Target: the DUF6950 domain-containing protein from Methylocella silvestris.

Target sequence: MTLEDYLRAAAARPFRWGECDCCLFVADWIKAVHGFDVANGWRGAYSDERGARRALVMSGGLVRLMSLRMQAHGLAPTDTPRPGDIGVVEATAGATAAIRGGRGWICKTPEGIGASPFRVIGAWSI

Starting nanobody sequence: QVQLVESGGGLVQAGGSLRLSCAASGRTFDIYYVGWFRQAQGKEREFVATILFLVEISYYTNSVKGRFTISRDDATNTVYLQMNSLKPEDTAIYYCAAGDSPIWNPLESPGSYDYWGQGTQVTVSS

Computed backbone of the complex, before any changes:
Amino acid sequence: MTLEDYLRAAAARPFRWGECDCCLFVADWIKAVHGFDVANGWRGAYSDERGARRALVMSGGLVRLMSLRMQAHGLAPTDTPRPGDIGVVEATAGATAAIRGGRGWICKTPEGIGASPFRVIGAWSI
Amino acid sequence: QVQLVESGGGLVQAGGSLRLSCAASGRTFDIYYVGWFRQAQGKEREFVATILFLVEISYYTNSVKGRFTISRDDATNTVYLQMNSLKPEDTAIYYCAAGDSPIWNPLESPGSYDYWGQGTQVTVSS
């Protein structure tokens, strides 16, 4: 599956916490590329923003959670992310999971899929 | 406000090529993506291709993949649709459309676009 095909399908899915949200948007992309689920045990574990934030706090924060999950699945960090790689970026509302585009970072939001230059906190090769 | 002007349409033999241009003027710094739609006589307007500026991703409807290429010239605020191997079925009025938000919904939907050009006729003879 190409990134273009994935984004086309993902744009048609409503945003729902614990089913299709900013983190699961990235996990679903990794699953489409590699066939494994970095969000295993996370899906359906929360149902609103407050529940998602509480779960991330209990996990030590998004960056730490992503680092551990990427390492557990053999996905190497990178300082030079290419289109289709993934990362954690600094969005207005805080750290957010994202997919790298050509020049910016792509996120799933309640309003739709969006892109911005966002400051990178960490990134991994997919 | 943004104004879009299409050009480059005309009559061409089957198997031939045309390049359409979509020139944007006005508040063009607010434009995040440009798409092409087409409408054959008696039919609904249909999606052809879209280019997302920041992330540098292009989408195509299946019937034009491999034959059409959408591209952007940042310096002139112009988006092109290179149409090769034209078929009589490609005969239509071609419209360019622009989205003024970094957030997008399904790009195949005309409702995802905020500005529209007046159209340019493409006629492909047998």
């Amino acid at each position: 599956m190409t990134l273009e095909d994935y984004l086309r399908a993902a744009a048609a899915r409503p945003f729902r916490w614990g089913e299709c949200d900013c983190c699961l948007f990235v996990a679903d992309w990794i699953k489409a590329v590699h066939g494994f689920d970095v969000a295993n045990g996370w899906r359906g574990a929360y149902s609103d923003e407050r529940g998602a934030r509480r779960a991330l706090v209990m996990s030590g924060g998004l960056v730490r959670l992503m680092s551990l999950r990427m390492q557990a699945h053999g996905l190497a960090p990178t300082d030079t992310p290419r289109p289709g790689d993934i990362g954690v970026v600094e969005a207005t509302a805080g750290a957010t999971a994202a997919i790298r585009g050509g020049r910016g970072w792509i996120c799933k939001t309640p309003e739709g899929i969006g892109a911005s230059p966002f400051r990178v906190i960490g990134a991994w090769s997919i | 406000q943004v104004q879009l002007v299409e050009s480059g349409g005309g009559l061409v033999q089957a198997g031939g090529s045309l390049r359409l241009s979509c020139a944007a003027s006005g508040r063009t710094f607010d434009i995040y993506y440009v798409g092409w739609f087409r409408q054959a006589q008696g039919k609904e307007r249909e999606f052809v291709a879209t280019i997302l500026f920041l992330v540098e991703i292009s989408y195509y409807t299946n019937s034009v993949k491999g034959r059409f290429t959408i591209s952007r010239d940042d310096a002139t605020n112009t988006v092109y649709l290179q149409m090769n191997s034209l078929k009589p079925e490609d005969t239509a009025i071609y419209y360019c459309a622009a989205g003024d938000s970094p957030i997008w919904n399904p790009l195949e939907s005309p409702g995802s676009y905020d500005y529209w050009g007046q159209g340019t006729q493409v006629t492909v003879s047998s």

All structures and binding outcomes here were predicted by computation, not measured.

## Design 1: P102S+N105S+E108F

The P102S+N105S+E108F variant's predicted affinity rose above that of the starting nanobody. In CDR3, Ser102 kept proline's backbone hydrogen bond to target Ala115, position 105 stayed peripheral, and Phe108 only grazed target Arg8, where glutamate had formed a salt bridge.

Elsewhere, binder Leu54 gained backbone bonds to target Gly102 and Gly104, and binder Tyr59 gained a hydrogen bond to target Glu4. Some CDR2 packing was lost, as was the bond from binder Tyr60 to Arg8. No single change could be credited, and all three were carried forward as the parent.

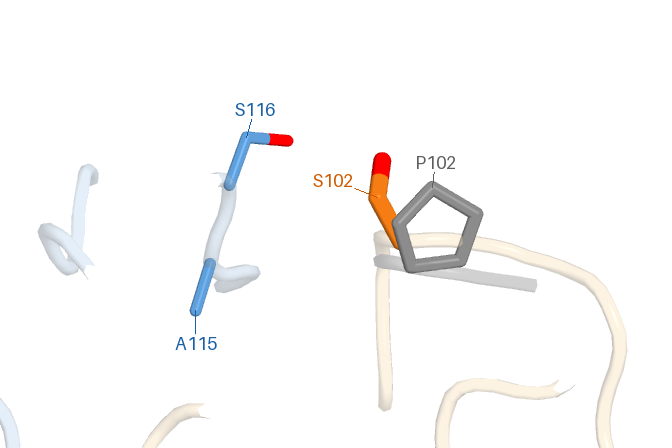
P102S beside target Ala115 and Ser116, with the old side chain gray, the new one orange and target residues blue. Dashes in these pictures mark polar contacts in a single prediction; the text counts only contacts that most of the models share.

## Design 2: Y59Q

As far as predicted binding went, Y59Q was strongly detrimental. In CDR2, Tyr59 had lain against Glu4 and Arg8 of a target helix and hydrogen-bonded to the Glu4 backbone. The glutamine variant could not be placed reliably, suggesting that a flexible polar group was no substitute for the ring.

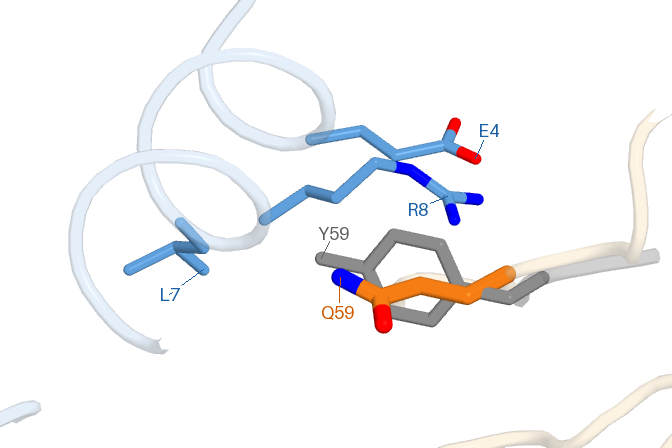
Y59Q with target Glu4, Leu7 and Arg8.

## Design 3: Y59R

When introduced into the parent, Y59R severely impaired modelled binding. Again, no dependable complex emerged. Arginine might have paired with target Glu4, but it lacked tyrosine's aromatic face and would probably have put positive charge beside target Arg8.

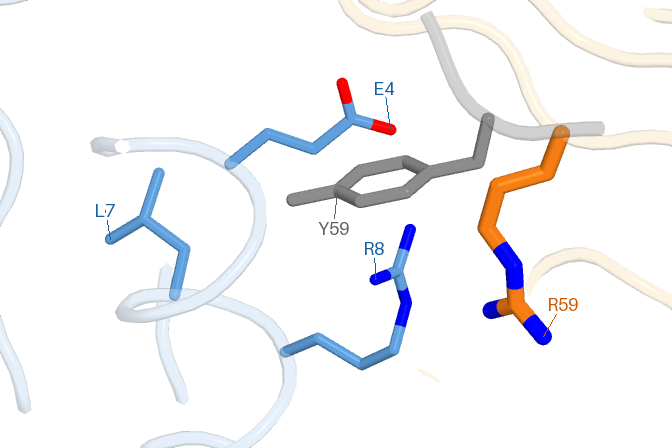
Y59R with target Glu4, Leu7 and Arg8.

## Design 4: V55A+I57V+W104I

V55A+I57V+W104I drew a computed call of far worse. In the parent, Val55 had touched target Ile106, Ile57 had covered target Leu3 and Glu4, and Trp104 had spanned target Ile106 and Ile113 through Ala115. Shrinking all three plausibly removed too much nonpolar surface, but the variant's pose was uncertain and the changes could not be separated.

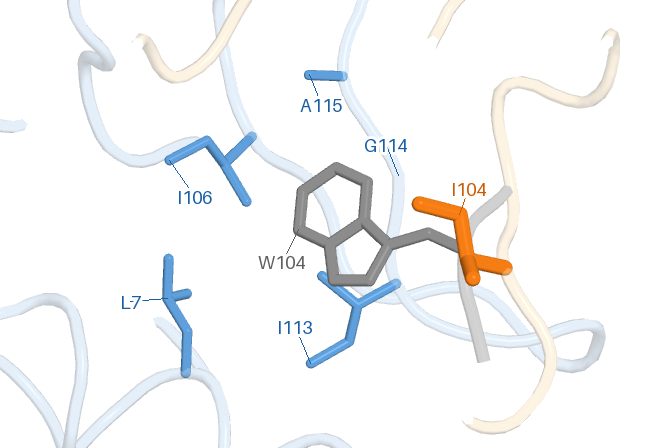
W104I overlaid on the parent's pose, with target Leu7, Ile106, Ile113, Gly114 and Ala115.

## Design 5: I103Y

I103Y was a predicted loss for binding. Ile103 in CDR3 had rested on target Gly112 and Ile113, whereas tyrosine contacted Glu111, Gly112 and Gly114. Giving up the contact with nonpolar Ile113 may have outweighed the wider reach.

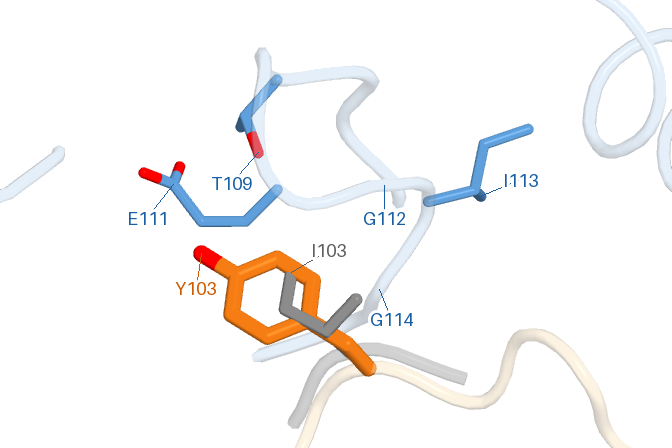
I103Y with target Thr109 and Glu111 through Gly114.

## Design 6: I57V+S102Y+F108Y

The I57V+S102Y+F108Y variant's expected affinity sank below the parent's. Binder Tyr102 kept its backbone bond and added packing on target Gly114 through Ser116 and Phe118. At the target helix, however, Val57 lost its snug fit against Leu3 and Glu4, Tyr108 made no lasting contact, and binder Tyr59 lost its hydrogen bond. The new strand contacts apparently did not make up for these losses.

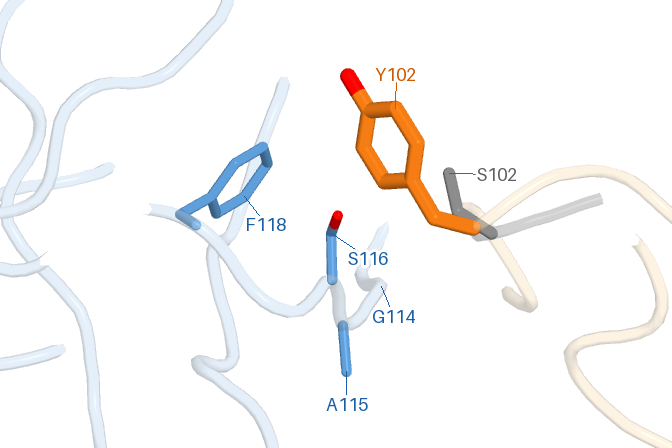
S102Y with target Gly114, Ala115, Ser116 and Phe118.

## Design 7: F53L+S102D+F108Y

For modelled binding to the target, F53L+S102D+F108Y was detrimental. Binder positions 53 and 108 still only brushed target Arg103 and Arg8, respectively. Asp102 retained the backbone bond to target Ala115 and added a hydrogen bond to Ser116. These contacts did not explain the decline.

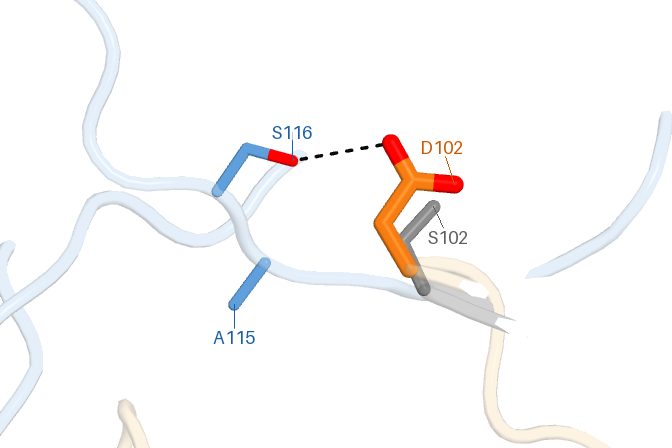
S102D with target Ala115 and Ser116.

## Design 8: L54T

Placed in the parent, L54T sharply impaired predicted binding. The backbone of CDR2 Leu54 had bonded to the target loop from Gly102 to Gly104, while its side chain lay on target Ala115 and Ser116. Threonine gave no trustworthy pose. Being shorter and branched next to the backbone, it may have been unable to serve both roles.

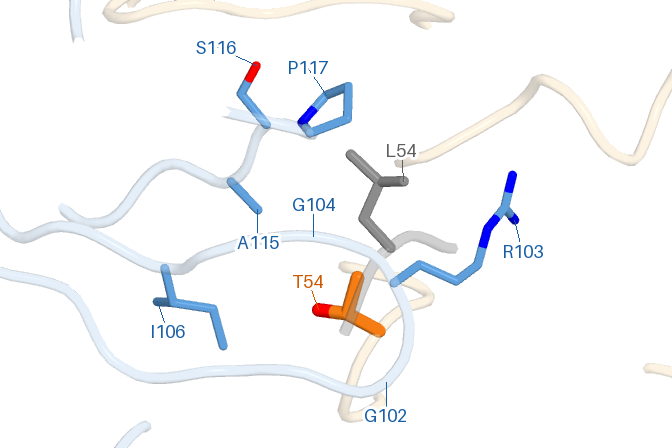
L54T with target Gly102 through Gly104, Ile106 and Ala115 through Pro117.

## Design 9: V55A

For V55A, the computed call was better. Like valine, Ala55 in CDR2 made a backbone bond to target Gly102 and sat against target Ile106. The unchanged contacts offered no explanation, though a methyl group may have fitted more easily beside the target loop. This design became the parent.

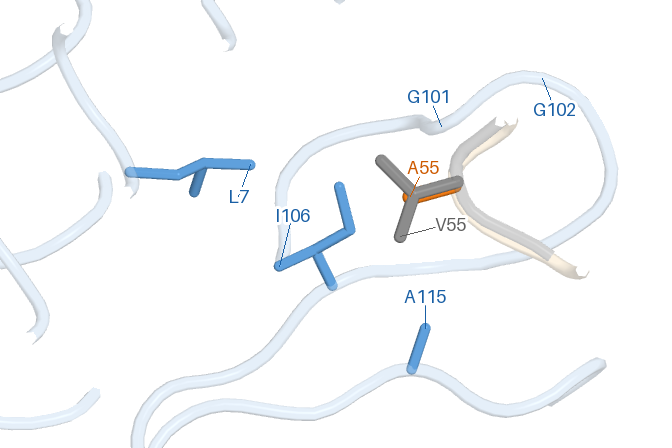
V55A with target Leu7, Gly101, Gly102, Ile106 and Ala115.

## Design 10: L54V

L54V was a large loss for predicted binding. Valine still reached target Ala115 and Ser116 and kept the backbone bond to Arg103, but the bonds to Gly102 and Gly104 disappeared. Since valine is nonpolar yet shaped like threonine, the two results pointed to shape more than polarity.

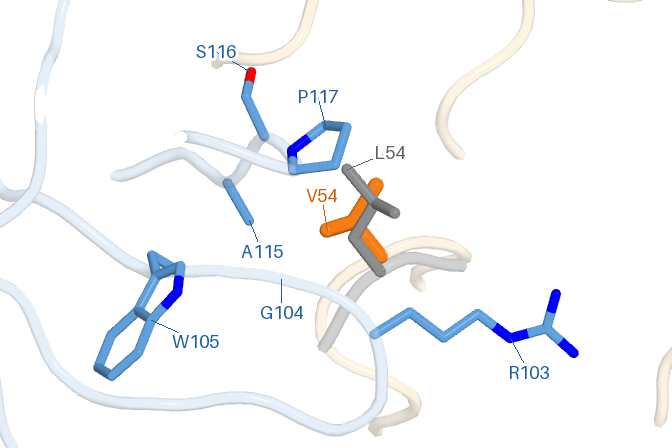
L54V with target Arg103 through Trp105 and Ala115 through Pro117.

## Design 11: S112G

The S112G variant's modelled affinity climbed above the parent's. Neither serine nor glycine at this CDR3 position made persistent contact with the target, so any benefit was presumably indirect, perhaps through easier bending of the loop. The change was kept.

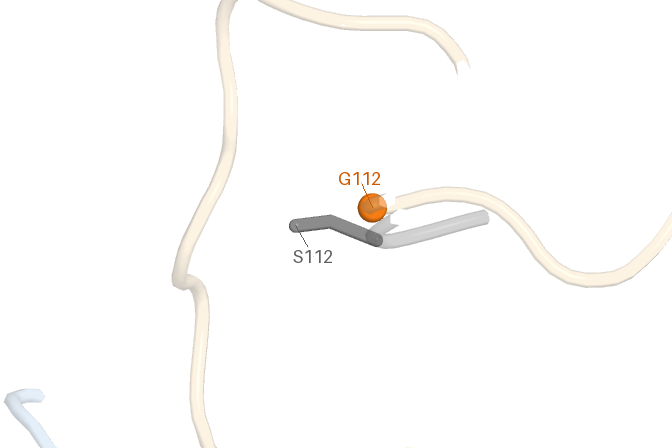
S112G, with no target residue near enough to draw.

## Design 12: W104I

In terms of expected binding, W104I alone was highly detrimental. Trp104 in CDR3 had combined a backbone bond to target Ile113 with broad packing over Ile106, Ile113, Gly114 and Ala115. Isoleucine left the complex poorly defined, probably because it could not cover that surface. This change might by itself have accounted for the result of design 4.

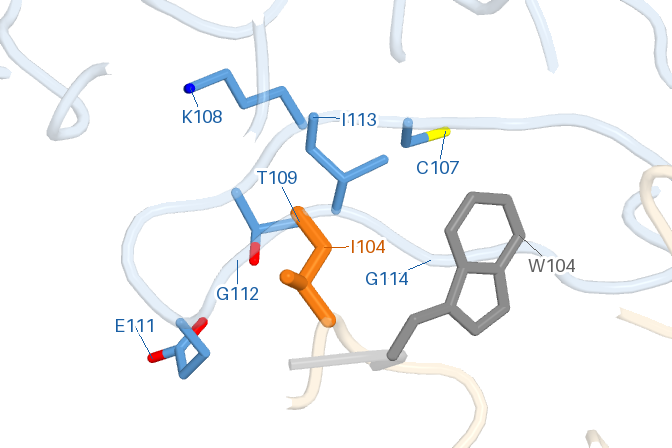
W104I overlaid on the parent's pose, with target Cys107 through Thr109 and Glu111 through Gly114.

## Design 13: L52I

When introduced into this binder, L52I impaired computed binding. Neither side chain at this CDR2 position engaged the target consistently, but binder Tyr59 stopped packing against target Arg8. The altered branching may have shifted the loop.

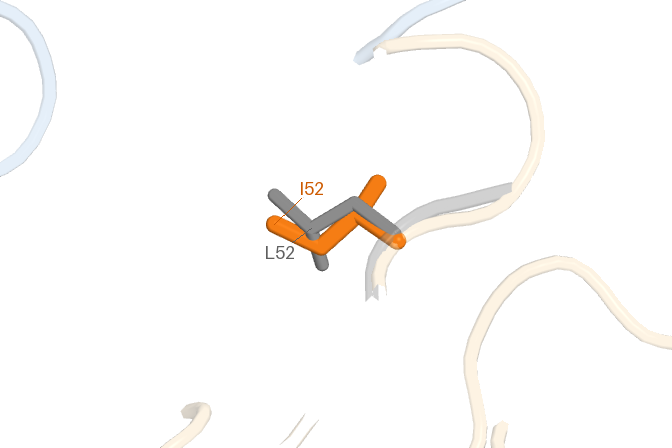
L52I, with no target residue within drawing range.

## Design 14: P106N

P106N received a predicted call of better. Neither the parent's proline nor asparagine held a stable target contact, which left the gain unexplained. Removing proline's backbone constraint may have let CDR3 settle more comfortably around binder Trp104. This design became the parent.

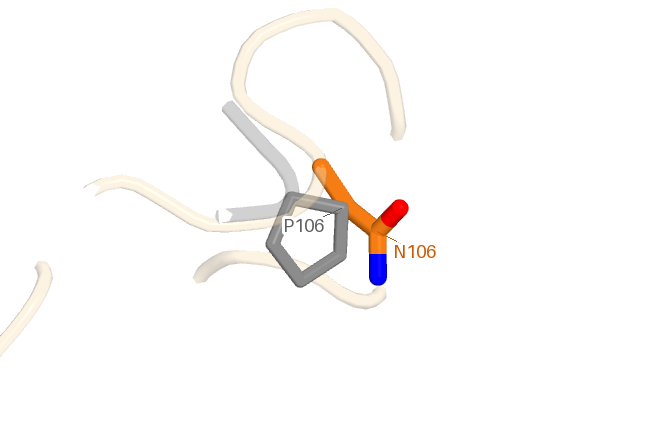
P106N, with no target residue close enough to show.

## Design 15: W104L

W104L was a major loss for modelled binding. No reliable arrangement replaced tryptophan's contacts with target Ile106 and Ile113 through Ala115. As with isoleucine, hydrophobicity alone seemed insufficient on this glycine-containing stretch of strand, where a broad ring can lie close to the backbone.

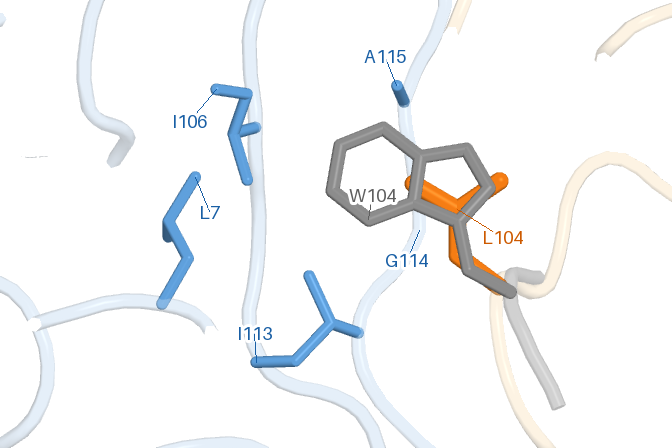
W104L with target Leu7, Ile106, Ile113, Gly114 and Ala115.

## Design 16: L54F+A55T+Y59T

The L54F+A55T+Y59T variant's predicted affinity fell far below the parent's. Phe54 newly reached target Pro117, but both it and Thr55 lost their backbone bonds to target Gly102. Thr59 hydrogen-bonded to target Glu4 without tyrosine's packing. Despite some new contacts elsewhere, binder Glu56 and Ile57 also lost packing, suggesting a general disturbance of CDR2 that could not be assigned to one change.

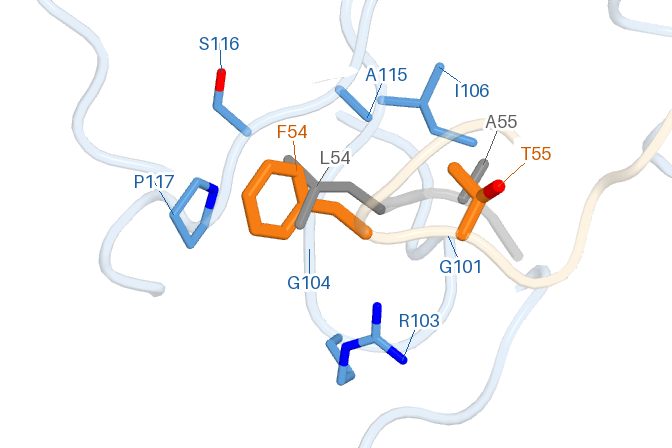
L54F+A55T with target Gly101, Arg103, Gly104, Ile106 and Ala115 through Pro117.

## Design 17: F108G

As far as computed binding went, F108G was severely detrimental. In this parent, Phe108 of CDR3 leaned on target Arg8, and glycine gave up that contact. An aromatic ring suits arginine's flat, charged tip and long stem, so its removal was a plausible cause, though a looser loop may have contributed.

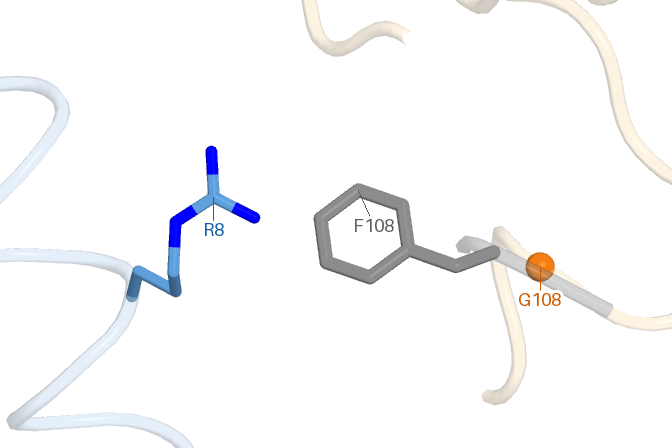
F108G with target Arg8.

## Design 18: W104F

Introduced into the parent, W104F greatly impaired predicted binding. Phenylalanine preserved the backbone bond to target Ile113 and the packing along Ile113 through Ala115, but no longer reached target Ile106. Binder Leu54 also lost its packing against target Arg103. Tryptophan's larger ring system appeared necessary to span the whole patch.

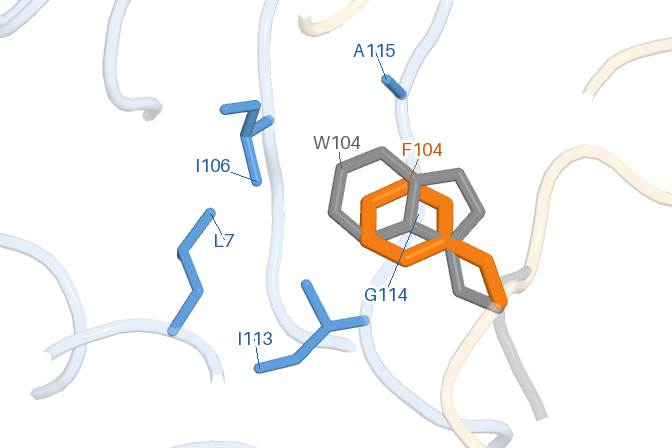
W104F with target Leu7, Ile106, Ile113, Gly114 and Ala115.

## The resulting design

The best design was design 14, which carried V55A+P102S+N105S+P106N+E108F+S112G. It was predicted to bind far better than the starting nanobody, with a confidently modelled interface.

Final sequence: QVQLVESGGGLVQAGGSLRLSCAASGRTFDIYYVGWFRQAQGKEREFVATILFLAEISYYTNSVKGRFTISRDDATNTVYLQMNSLKPEDTAIYYCAAGDSSIWSNLFSPGGYDYWGQGTQVTVSS

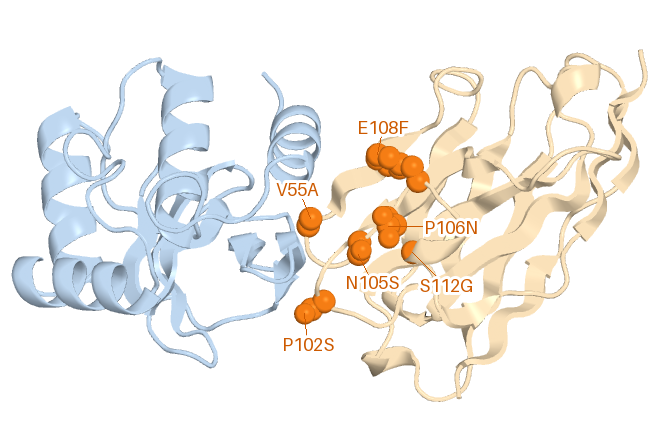
The whole final complex, with the target pale blue, the binder pale orange and side chains that differ from the start as orange spheres.

## What this target wants

On the target's strands, the predictions favored binder Trp104, spanning target Ile106 and Ile113 through Ala115, with backbone bonds from binder positions 102 and 104. Isoleucine was preferred to tyrosine at binder position 103.

At the target's Gly102 to Gly104 loop, they favored the backbone pairing of binder Leu54 and a small Ala55. Binder Glu56 and Asp74 formed salt bridges with target Arg103, although neither was varied. At the helix, they favored aromatic side chains, with binder Tyr59 on target Glu4 and binder Phe108 on target Arg8, alongside nonpolar binder Ile57. Away from direct contact, CDR3 did better with Asn106 and Gly112.

The binder changes to avoid, by these predictions, were smaller side chains at 104, short branched ones at 54, glutamine or arginine at 59, glycine at 108 and isoleucine at 52.